# Side-chain swaps in an antibody Fv against glutaredoxin

The target is glutaredoxin from Alphaproteobacteria: MPEIEIYTQRGCPFCVRAVALLESKKVPFKEINAPRGTQEREDAIRRSGGSTTVPQVFVGDRCLGGCDDLMSLERQGKLDAALGLGEN

The starting Fv, numbered sequentially along each chain: VH: QVQLVQSGAEVKKPGASVKVSCKASGYTSTEYILHWVRQAPGQGLEWMGETISANVEPTYNEKFKGKATMTRDTSTSTAYMELSSLRSEDTAVYYCTIYLYDDDTPNYWGQGTLVTVSS VL: DIVMTQTPLSLSVTPGQPASISCRSSQSLQLSDGYSYLEWYLQKPGQSPKLLIYKDSNRYSGVPDRFSGSGSGTDFTLKISRVEAEDVGVYYCFQLGLFSSTFGQGTKLEIK

Modelled complex:
């Protein structure tokens, strides 16, 4: 139910890896193109509480962070729950 | 300017271990992909593995699982690769190289660290 | 696991003549963003490798325009339109992958 959004830019290896991790979970998500200097990048900065980089991943209004944050959650076995994939 | 400075050359006996360091300077973010690459004398380049952060399990080339241990210390911007149970076949130059998050074309290489394993 | 195969393994070229080096991958290198993360490096004698081409066809900053990369999916080519003496060394293709990365065997370029 919670909307999953990821802010990315093309040609970004961190972004490609984060997207691949989300795809492996077989969850619907919205990828938002956010190159430097765009409104989408400014939105990602504001929503993340000041992070200037992509990728940035959100579940509703909650920021999960960037690529290494997602991978850390996955290593801890916490990513599925953070994405809302566990028991309702 | 981003620079990668590796620790100096090492001479080791078979059975010992060695820890090679790679310090990144001139970059303030802790997000970068760091690869370790080896080149045995007269041989080509071999990818050994990579790290993304101190908190993410490294990805190893299968050839080097159990031989290499890769770690990072974000407080010092230094990556480490430890080689255990050294044999003469481990004699090589070991490079670190990174891909920076905010650079379309980041490819910075350390100067290489020669590890010589001989009795 | 992706195997990268370079041809030829050795190349002798008269200065001023073109050169072409092929790299083939065992599976497609194109990722979800539409880019093929295929790189070309030159290692001159006694030096660290240096990036020439990234994402298949993009020239790295400071690389002369006589170097060009092209290709698709599994077949990639580095071309040097006019070989110069400073181009001597070993050329490697490299795939930057999601789970592992791989170098080709290398192509030694010599001046005749």
């Amino acid at each position: 139910m919670p909307e999953i959004e990821i802010y990315t830019q093309r040609g970004c290896p961190f972004c490609v890896r984060a997207v691949a991790l989300l795809e492996s979970k077989k969850v619907p998500f919205k990828e938002i193109n956010a190159p430097r200097g765009t409104q989408e990048r400014e939105d990602a900065i504001r929503r993340s509480g000041g992070s200037t980089t992509v990728p940035q991943v959100f579940v509703g209004d909650r920021c999960l962070g960037g690529c290494d944050d997602l991978m850390s959650l996955e290593r801890q076995g916490k990513l599925d729950a953070a994405l809302g994939l566990g028991e309702n | 300017q981003v620079q990668l400075v590796q620790s100096g050359a090492e001479v080791k006996k078979p059975g010992a271990s060695v820890k090679v360091s790679c310090k990144a300077s001139g970059y303030t973010s802790t997000e970068y992909i760091l690869h370790w690459v080896r080149q045995a004398p007269g041989q080509g380049l071999e990818w050994m593995g990579e790290t993304i952060s101190a908190n993410v399990e490294p990805t190893y080339n299968e050839k080097f699982k159990g031989k290499a241990t890769m770690t990072r210390d974000t407080s010092t911007s230094t990556a480490y690769m430890e080689l255990s149970s050294l044999r003469s076949e481990d004699t090589a130059v070991y490079y670190c190289t990174i891909y920076l998050y905010d650079d379309d074309t980041p490819n910075y290489w350390g100067q290489g660290t020669l590890v010589t394993v001989s009795s | 696991d992706i195997v990268m195969t370079q041809t030829p393994l050795s190349l002798s070229v008269t200065p001023g003549q073109p050169a072409s080096i092929s790299c083939r991958s065992s599976q497609s290198l194109q990722l979800s963003d539409g880019y093929s993360y295929l790189e070309w490096y030159l290692q001159k004698p006694g030096q660290s490798p240096k990036l020439l081409i990234y994402k298949d066809s993009n020239r790295y900053s400071g690389v002369p325009d006589r170097f060009s990369g092209s290709g698709s999916g599994t077949d990639f080519t580095l071309k040097i339109s006019r070989v110069e003496a400073e181009d001597v060394g070993v050329y490697y293709c490299f795939q930057l992958g999601l789970f592992s990365s791989t170098f080709g065997q290398g192509t030694k370029l010599e001046i005749k």

Every structure and binding outcome here is computed, not measured.

## Light-chain G97E

Is light-chain G97E tolerated without loss of affinity? No, predicted affinity falls sharply. In the starting design, our first baseline, this CDR-L3 glycine hydrogen-bonds through its backbone to target R17. The mutant has no reliable pose, but a side chain may crowd the loop or disfavor a backbone shape that glycine allows.

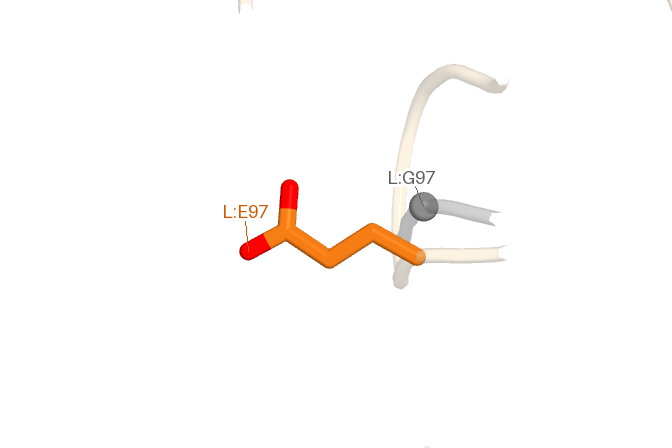
Light-chain G97E, with the old side chain gray and the new orange; target residues, blue in these close-ups, are too distant to appear. Each close-up shows one of several predicted models, with close polar atoms joined by dashes; only those that persist from model to model count as bonds in the text.

## Heavy-chain E31K + light-chain L96D + F99D

Can I order this mutant without worrying about losing binding? No, binding is predicted to drop. In the baseline, heavy-chain E31 lies near the like-charged target D68, light-chain L96 packs against target P13, and light-chain F99 makes no lasting contact. The mutant's placement is uncertain. Putting charges at two hydrophobic CDR-L3 positions could be costly, though the swaps cannot be judged separately here.

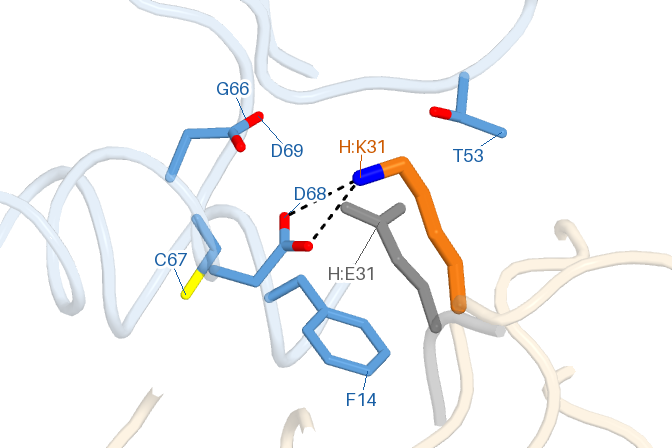
Heavy-chain E31K, with target residues including D68 and D69.

## Heavy-chain E31F + I52Q

How should heavy-chain E31F + I52Q rank against the baseline? Below it, by prediction. Phenylalanine removes the charge near target D68, while glutamine makes a CDR-H2 position polar where isoleucine rests against target D68 and M71. Lost hydrophobic packing may matter, but no dependable pose shows which swap is responsible.

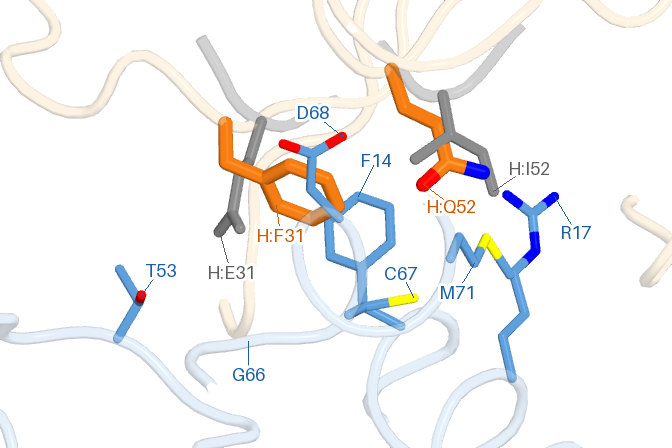
Heavy-chain E31F + I52Q, with target residues including D68 and M71.

## Heavy-chain E50Q

Is heavy-chain E50Q tolerated without loss of affinity? No, modelled affinity declines. This CDR-H2 glutamate forms a salt bridge with target R17. The mutant's pose is unresolved, but since glutamine keeps roughly the same shape, the negative charge is probably what counts.

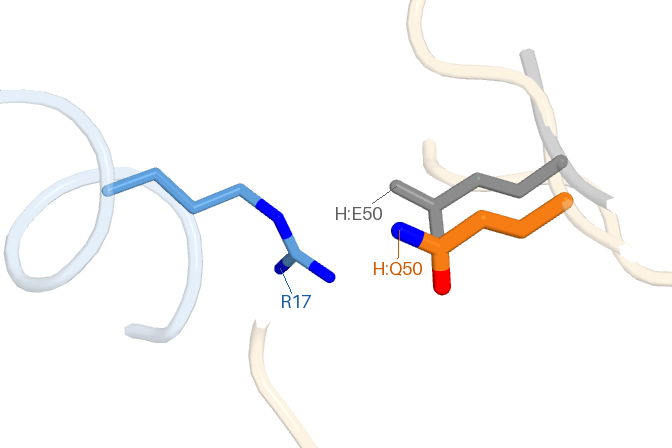
Heavy-chain E50Q beside target R17.

## Light-chain Y35D

Can I order light-chain Y35D without worrying about losing binding? No, a large drop is predicted. The CDR-L1 tyrosine lies against target R10 and G11, and its replacement yields no trustworthy pose. A broad ring apparently suits this loop better than a short acid, despite the nearby arginine.

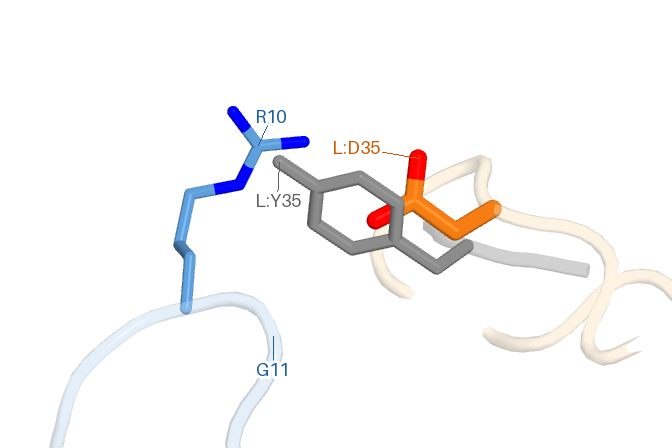
Light-chain Y35D laid onto the baseline's pose, with target R10 and G11.

## Heavy-chain N55E

How should heavy-chain N55E rank against the baseline? About level in predicted binding. The CDR-H2 asparagine only grazes target S72 and R75. Glutamate hydrogen-bonds to S72 and, through its backbone, to R75. Such bonds at the interface's edge may merely replace bonds to water. The swap is not kept.

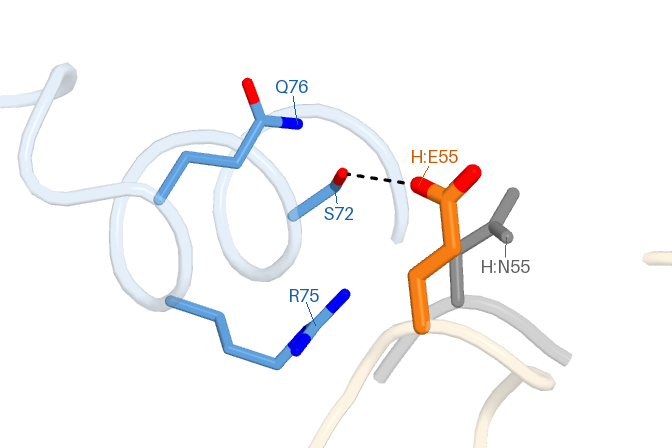
Heavy-chain N55E near target S72, R75 and Q76.

## Heavy-chain E31R + Y32L + light-chain L31Y

Is this combination tolerated without loss of affinity? No, computed affinity falls. Arginine should complement target D68, but the mutant also alters heavy-chain Y32, which brushes target F14, and light-chain L31, which packs against target V16. The bulkier tyrosine might fit poorly there, though without a credible pose the cause stays open.

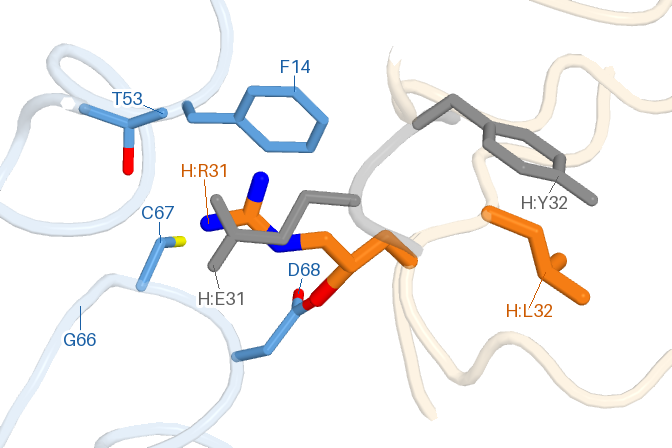
Heavy-chain E31R + Y32L, with target residues including F14 and D68.

## Heavy-chain E31K

Can I order heavy-chain E31K alone without worrying about losing binding? Yes, binding is predicted to improve. Where the CDR-H1 glutamate faced a like charge, lysine packs against target D68 and forms salt bridges with D68 and D69. Heavy-chain Y101 also gains a hydrogen bond to D68.

Turning repulsion into attraction plausibly explains the gain, and suggests that the earlier mutant containing E31K suffered from its light-chain aspartates. This mutant becomes the baseline.

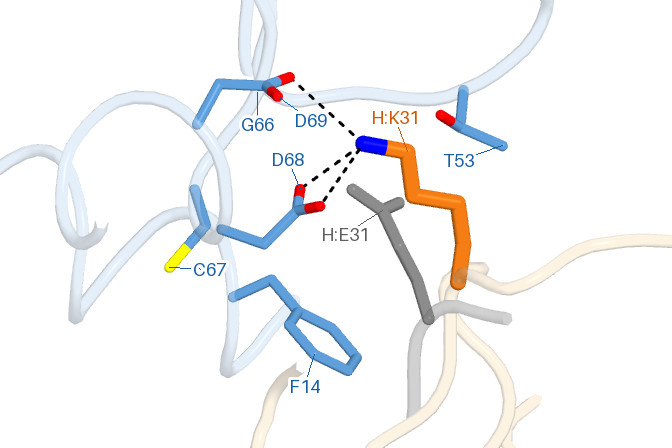
Heavy-chain E31K, with target residues including D68 and D69.

## Heavy-chain Y101P

How should heavy-chain Y101P rank against the baseline? Roughly level, the prediction says. The CDR-H3 tyrosine packs against target F14, T53 and C67 and hydrogen-bonds to D68, whereas proline keeps only F14. Heavy-chain K31 stops packing on target D68, and light-chain L98 picks up target A20. Proline may offset the lost contacts by stiffening the loop. The baseline stays.

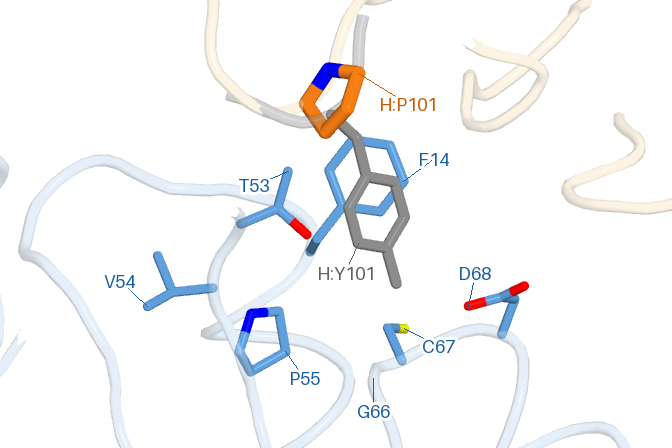
Heavy-chain Y101P, with target residues including F14, T53 and D68.

## Heavy-chain Y101R + D104Q + light-chain Y37F

Is this combination tolerated without loss of affinity? No, predicted affinity drops steeply. Arginine puts a charge at the position beside target F14, while heavy-chain D104 had no stable contact to lose. Light-chain Y37 packs against target G11 and P13 and hydrogen-bonds to the C12 backbone, and phenylalanine lacks its hydroxyl. The mutant cannot be placed reliably, so no single swap can be blamed.

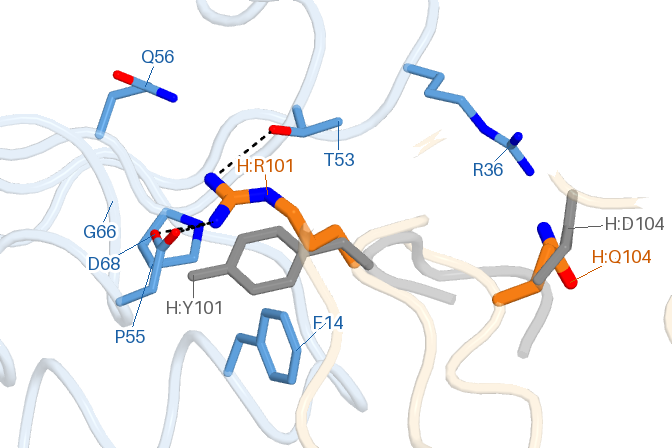
Heavy-chain Y101R + D104Q, with target residues including F14, R36 and T53.

## Heavy-chain I52T + E57Y + Y101W

Can I order this mutant without worrying about losing binding? No, weaker binding is expected. T52 trades packing against target D68 and M71 for a hydrogen bond to D68. Y57 packs against target M71, S72 and R75 and bonds to the M71 backbone, but gives up the R75 salt bridge. W101 keeps target F14 and T53 while losing C67 and D68.

Heavy-chain S53 gains a hydrogen bond to target D68, but heavy-chain K31 loses its salt bridges. The lost charge pairs may outweigh the new contacts.

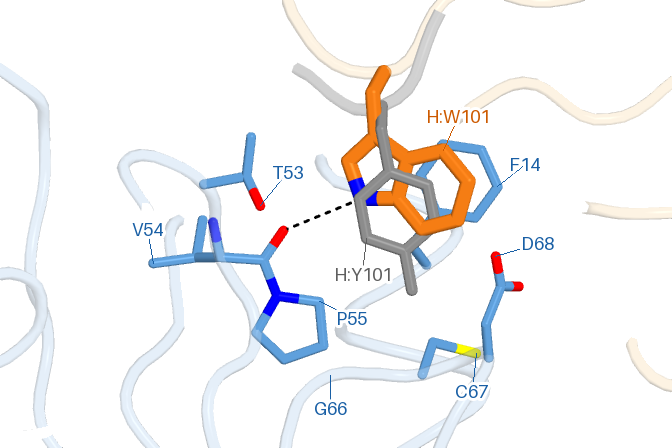
Heavy-chain Y101W, with target residues including F14, T53 and D68.

## Heavy-chain Y101P + light-chain D33N + K55T

How should this mutant rank against the baseline? Above it in predicted binding. Heavy-chain P101 again keeps only target F14. Light-chain D33 bonded to the target G11 backbone and packed against V16, whereas asparagine only skims target V19, E23 and E31. In CDR-L2, T55 preserves the lysine's packing and hydrogen bond at target G11.

The pose shifts. Heavy-chain V56 moves from target M71 to R75, heavy-chain T59 bonds to R75, and heavy-chain D103 pairs with target R41, while heavy-chain K31 and E57 lose some packing. Since Y101P alone was neutral, the light-chain swaps probably contribute, perhaps because a neutral residue sits more easily near the target's glutamates. All three enter the baseline.

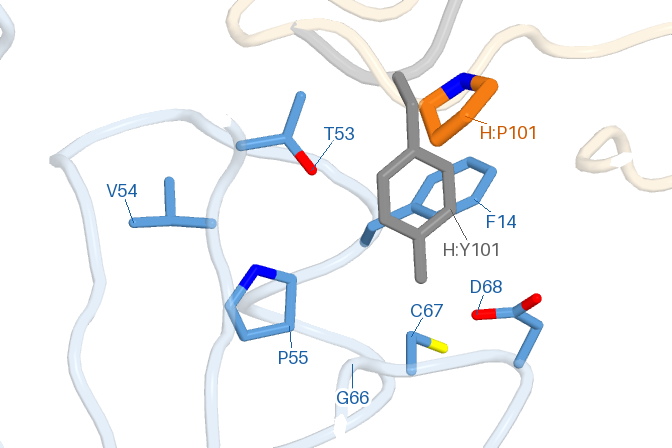
Heavy-chain Y101P, with target residues including F14, T53 and D68.

## Heavy-chain E50A + T59R

Is heavy-chain E50A + T59R tolerated without loss of affinity? No, the modelled loss is large. E50 now forms salt bridges with target R17 and R75, and alanine holds neither. R59 gives up threonine's hydrogen bond to target R75 and only brushes M71.

The pose moves, bringing new packing on target P13, R17 and D68 but breaking heavy-chain K31's bridge to D69 and heavy-chain V56's contacts with S72 and R75. Removing an acid and adding a base near two arginines is probably unfavorable, consistent with E50Q.

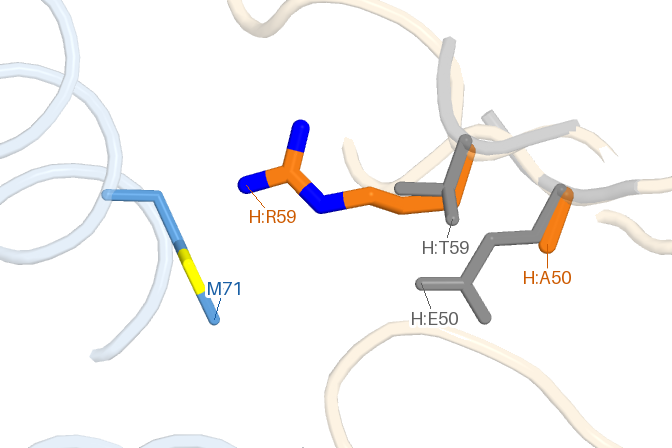
Heavy-chain E50A + T59R near target M71, with the old binder laid onto the new pose.

## Heavy-chain T105F

Can I order heavy-chain T105F without worrying about losing binding? Yes, predicted binding improves. The CDR-H3 threonine touches target P13 and F14, and phenylalanine extends that coverage to Q9, G11 and C12. The broader packing seems to outweigh losing the salt bridge from heavy-chain D102 to target R36 and the backbone bond from light-chain G97 to target R17. The swap joins the baseline.

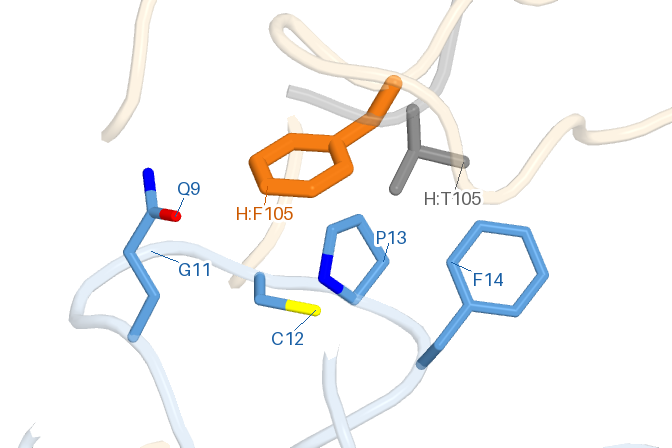
Heavy-chain T105F with target Q9, G11, C12, P13 and F14.

## Light-chain Y35W + Y37R

How should light-chain Y35W + Y37R rank against the baseline? Above it, as modelled. Y35 packs against and hydrogen-bonds to target R10. Tryptophan loses that bond but spreads across Q9, R10, C15 and V16. R37 keeps its predecessor's contact with target V16 and releases P13, while light-chain T55 and N58 gain hydrogen bonds to target R10.

A benefit from the larger ring would fit the Y35D result, though neither swap is tested alone. Both are carried forward.

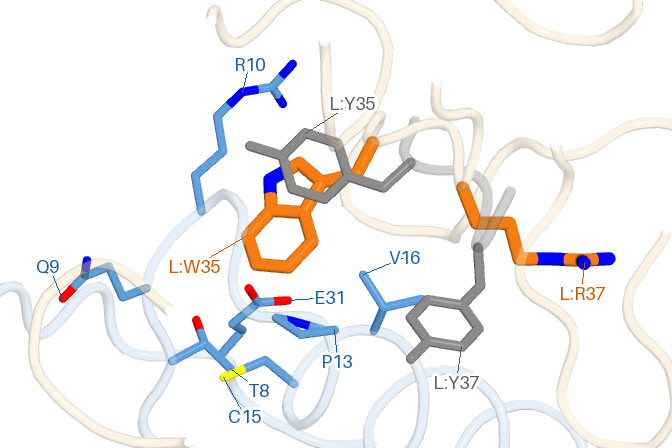
Light-chain Y35W + Y37R, with target residues including Q9, R10, C15 and V16.

## Heavy-chain I33L

Is heavy-chain I33L tolerated without loss of affinity? Yes, predicted affinity is essentially unchanged. The CDR-H1 isoleucine packs against target P13 and F14, and leucine against F14 and R17. Light-chain G97 regains its bond to target R17, while heavy-chain I52 loses target M71. These similar side chains appear to make an even trade, and the baseline keeps isoleucine.

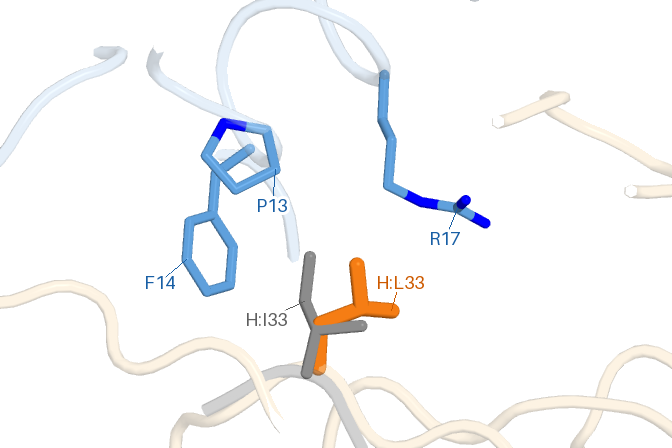
Heavy-chain I33L with target P13, F14 and R17.

## What this target wants from a binder

The best design carries heavy-chain E31K + Y101P + T105F and light-chain D33N + Y35W + Y37R + K55T. Its interface is confidently modelled, and its predicted binding is far better than the starting design's.

Its sequence: VH: QVQLVQSGAEVKKPGASVKVSCKASGYTSTKYILHWVRQAPGQGLEWMGETISANVEPTYNEKFKGKATMTRDTSTSTAYMELSSLRSEDTAVYYCTIYLPDDDFPNYWGQGTLVTVSS VL: DIVMTQTPLSLSVTPGQPASISCRSSQSLQLSNGWSRLEWYLQKPGQSPKLLIYTDSNRYSGVPDRFSGSGSGTDFTLKISRVEAEDVGVYYCFQLGLFSSTFGQGTKLEIK

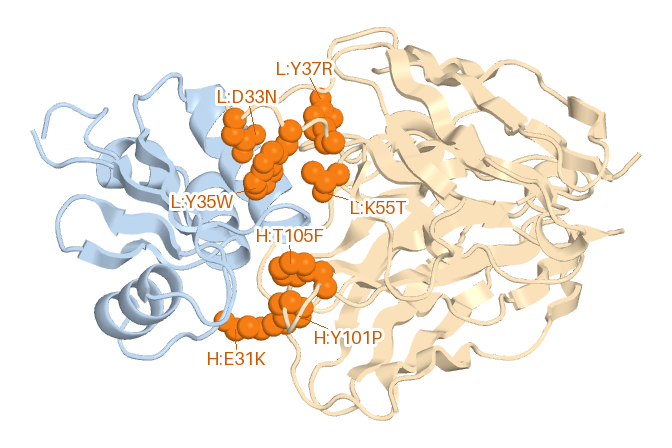
The final complex, with the target pale blue, the binder pale orange and side chains that differ from the start as orange spheres.

The predictions favor broad aromatic and hydrophobic cover over the target stretch from Q9 to V16. Heavy-chain F105 and light-chain W35 supply large rings, while heavy-chain I33 and P101 and light-chain L31 and L96 add compact nonpolar packing. Heavy-chain I52 and V56 and light-chain L98 do the same at target M71.

Around that core, they favor complementary charge and hydrogen bonds. Heavy-chain E50, E57 and D103 pair with target R17, R75 and R36, respectively. Light-chain residues 55 to 58 surround target R10 with polar groups, and neutral light-chain S32 and N33 bond to target E23 and E31. Lysine is preferred to glutamate at heavy-chain 31, near target D68 and D69, although its salt bridges are not a steady feature of the final model.

The predictions argue against neutralizing heavy-chain E50 or placing an acid at light-chain 35 or 97. Less firmly, because the evidence comes from combined swaps, they discourage polar replacements for heavy-chain I52 and light-chain L96. Extra hydrogen bonds at the rim, as with heavy-chain N55E, need not improve predicted binding.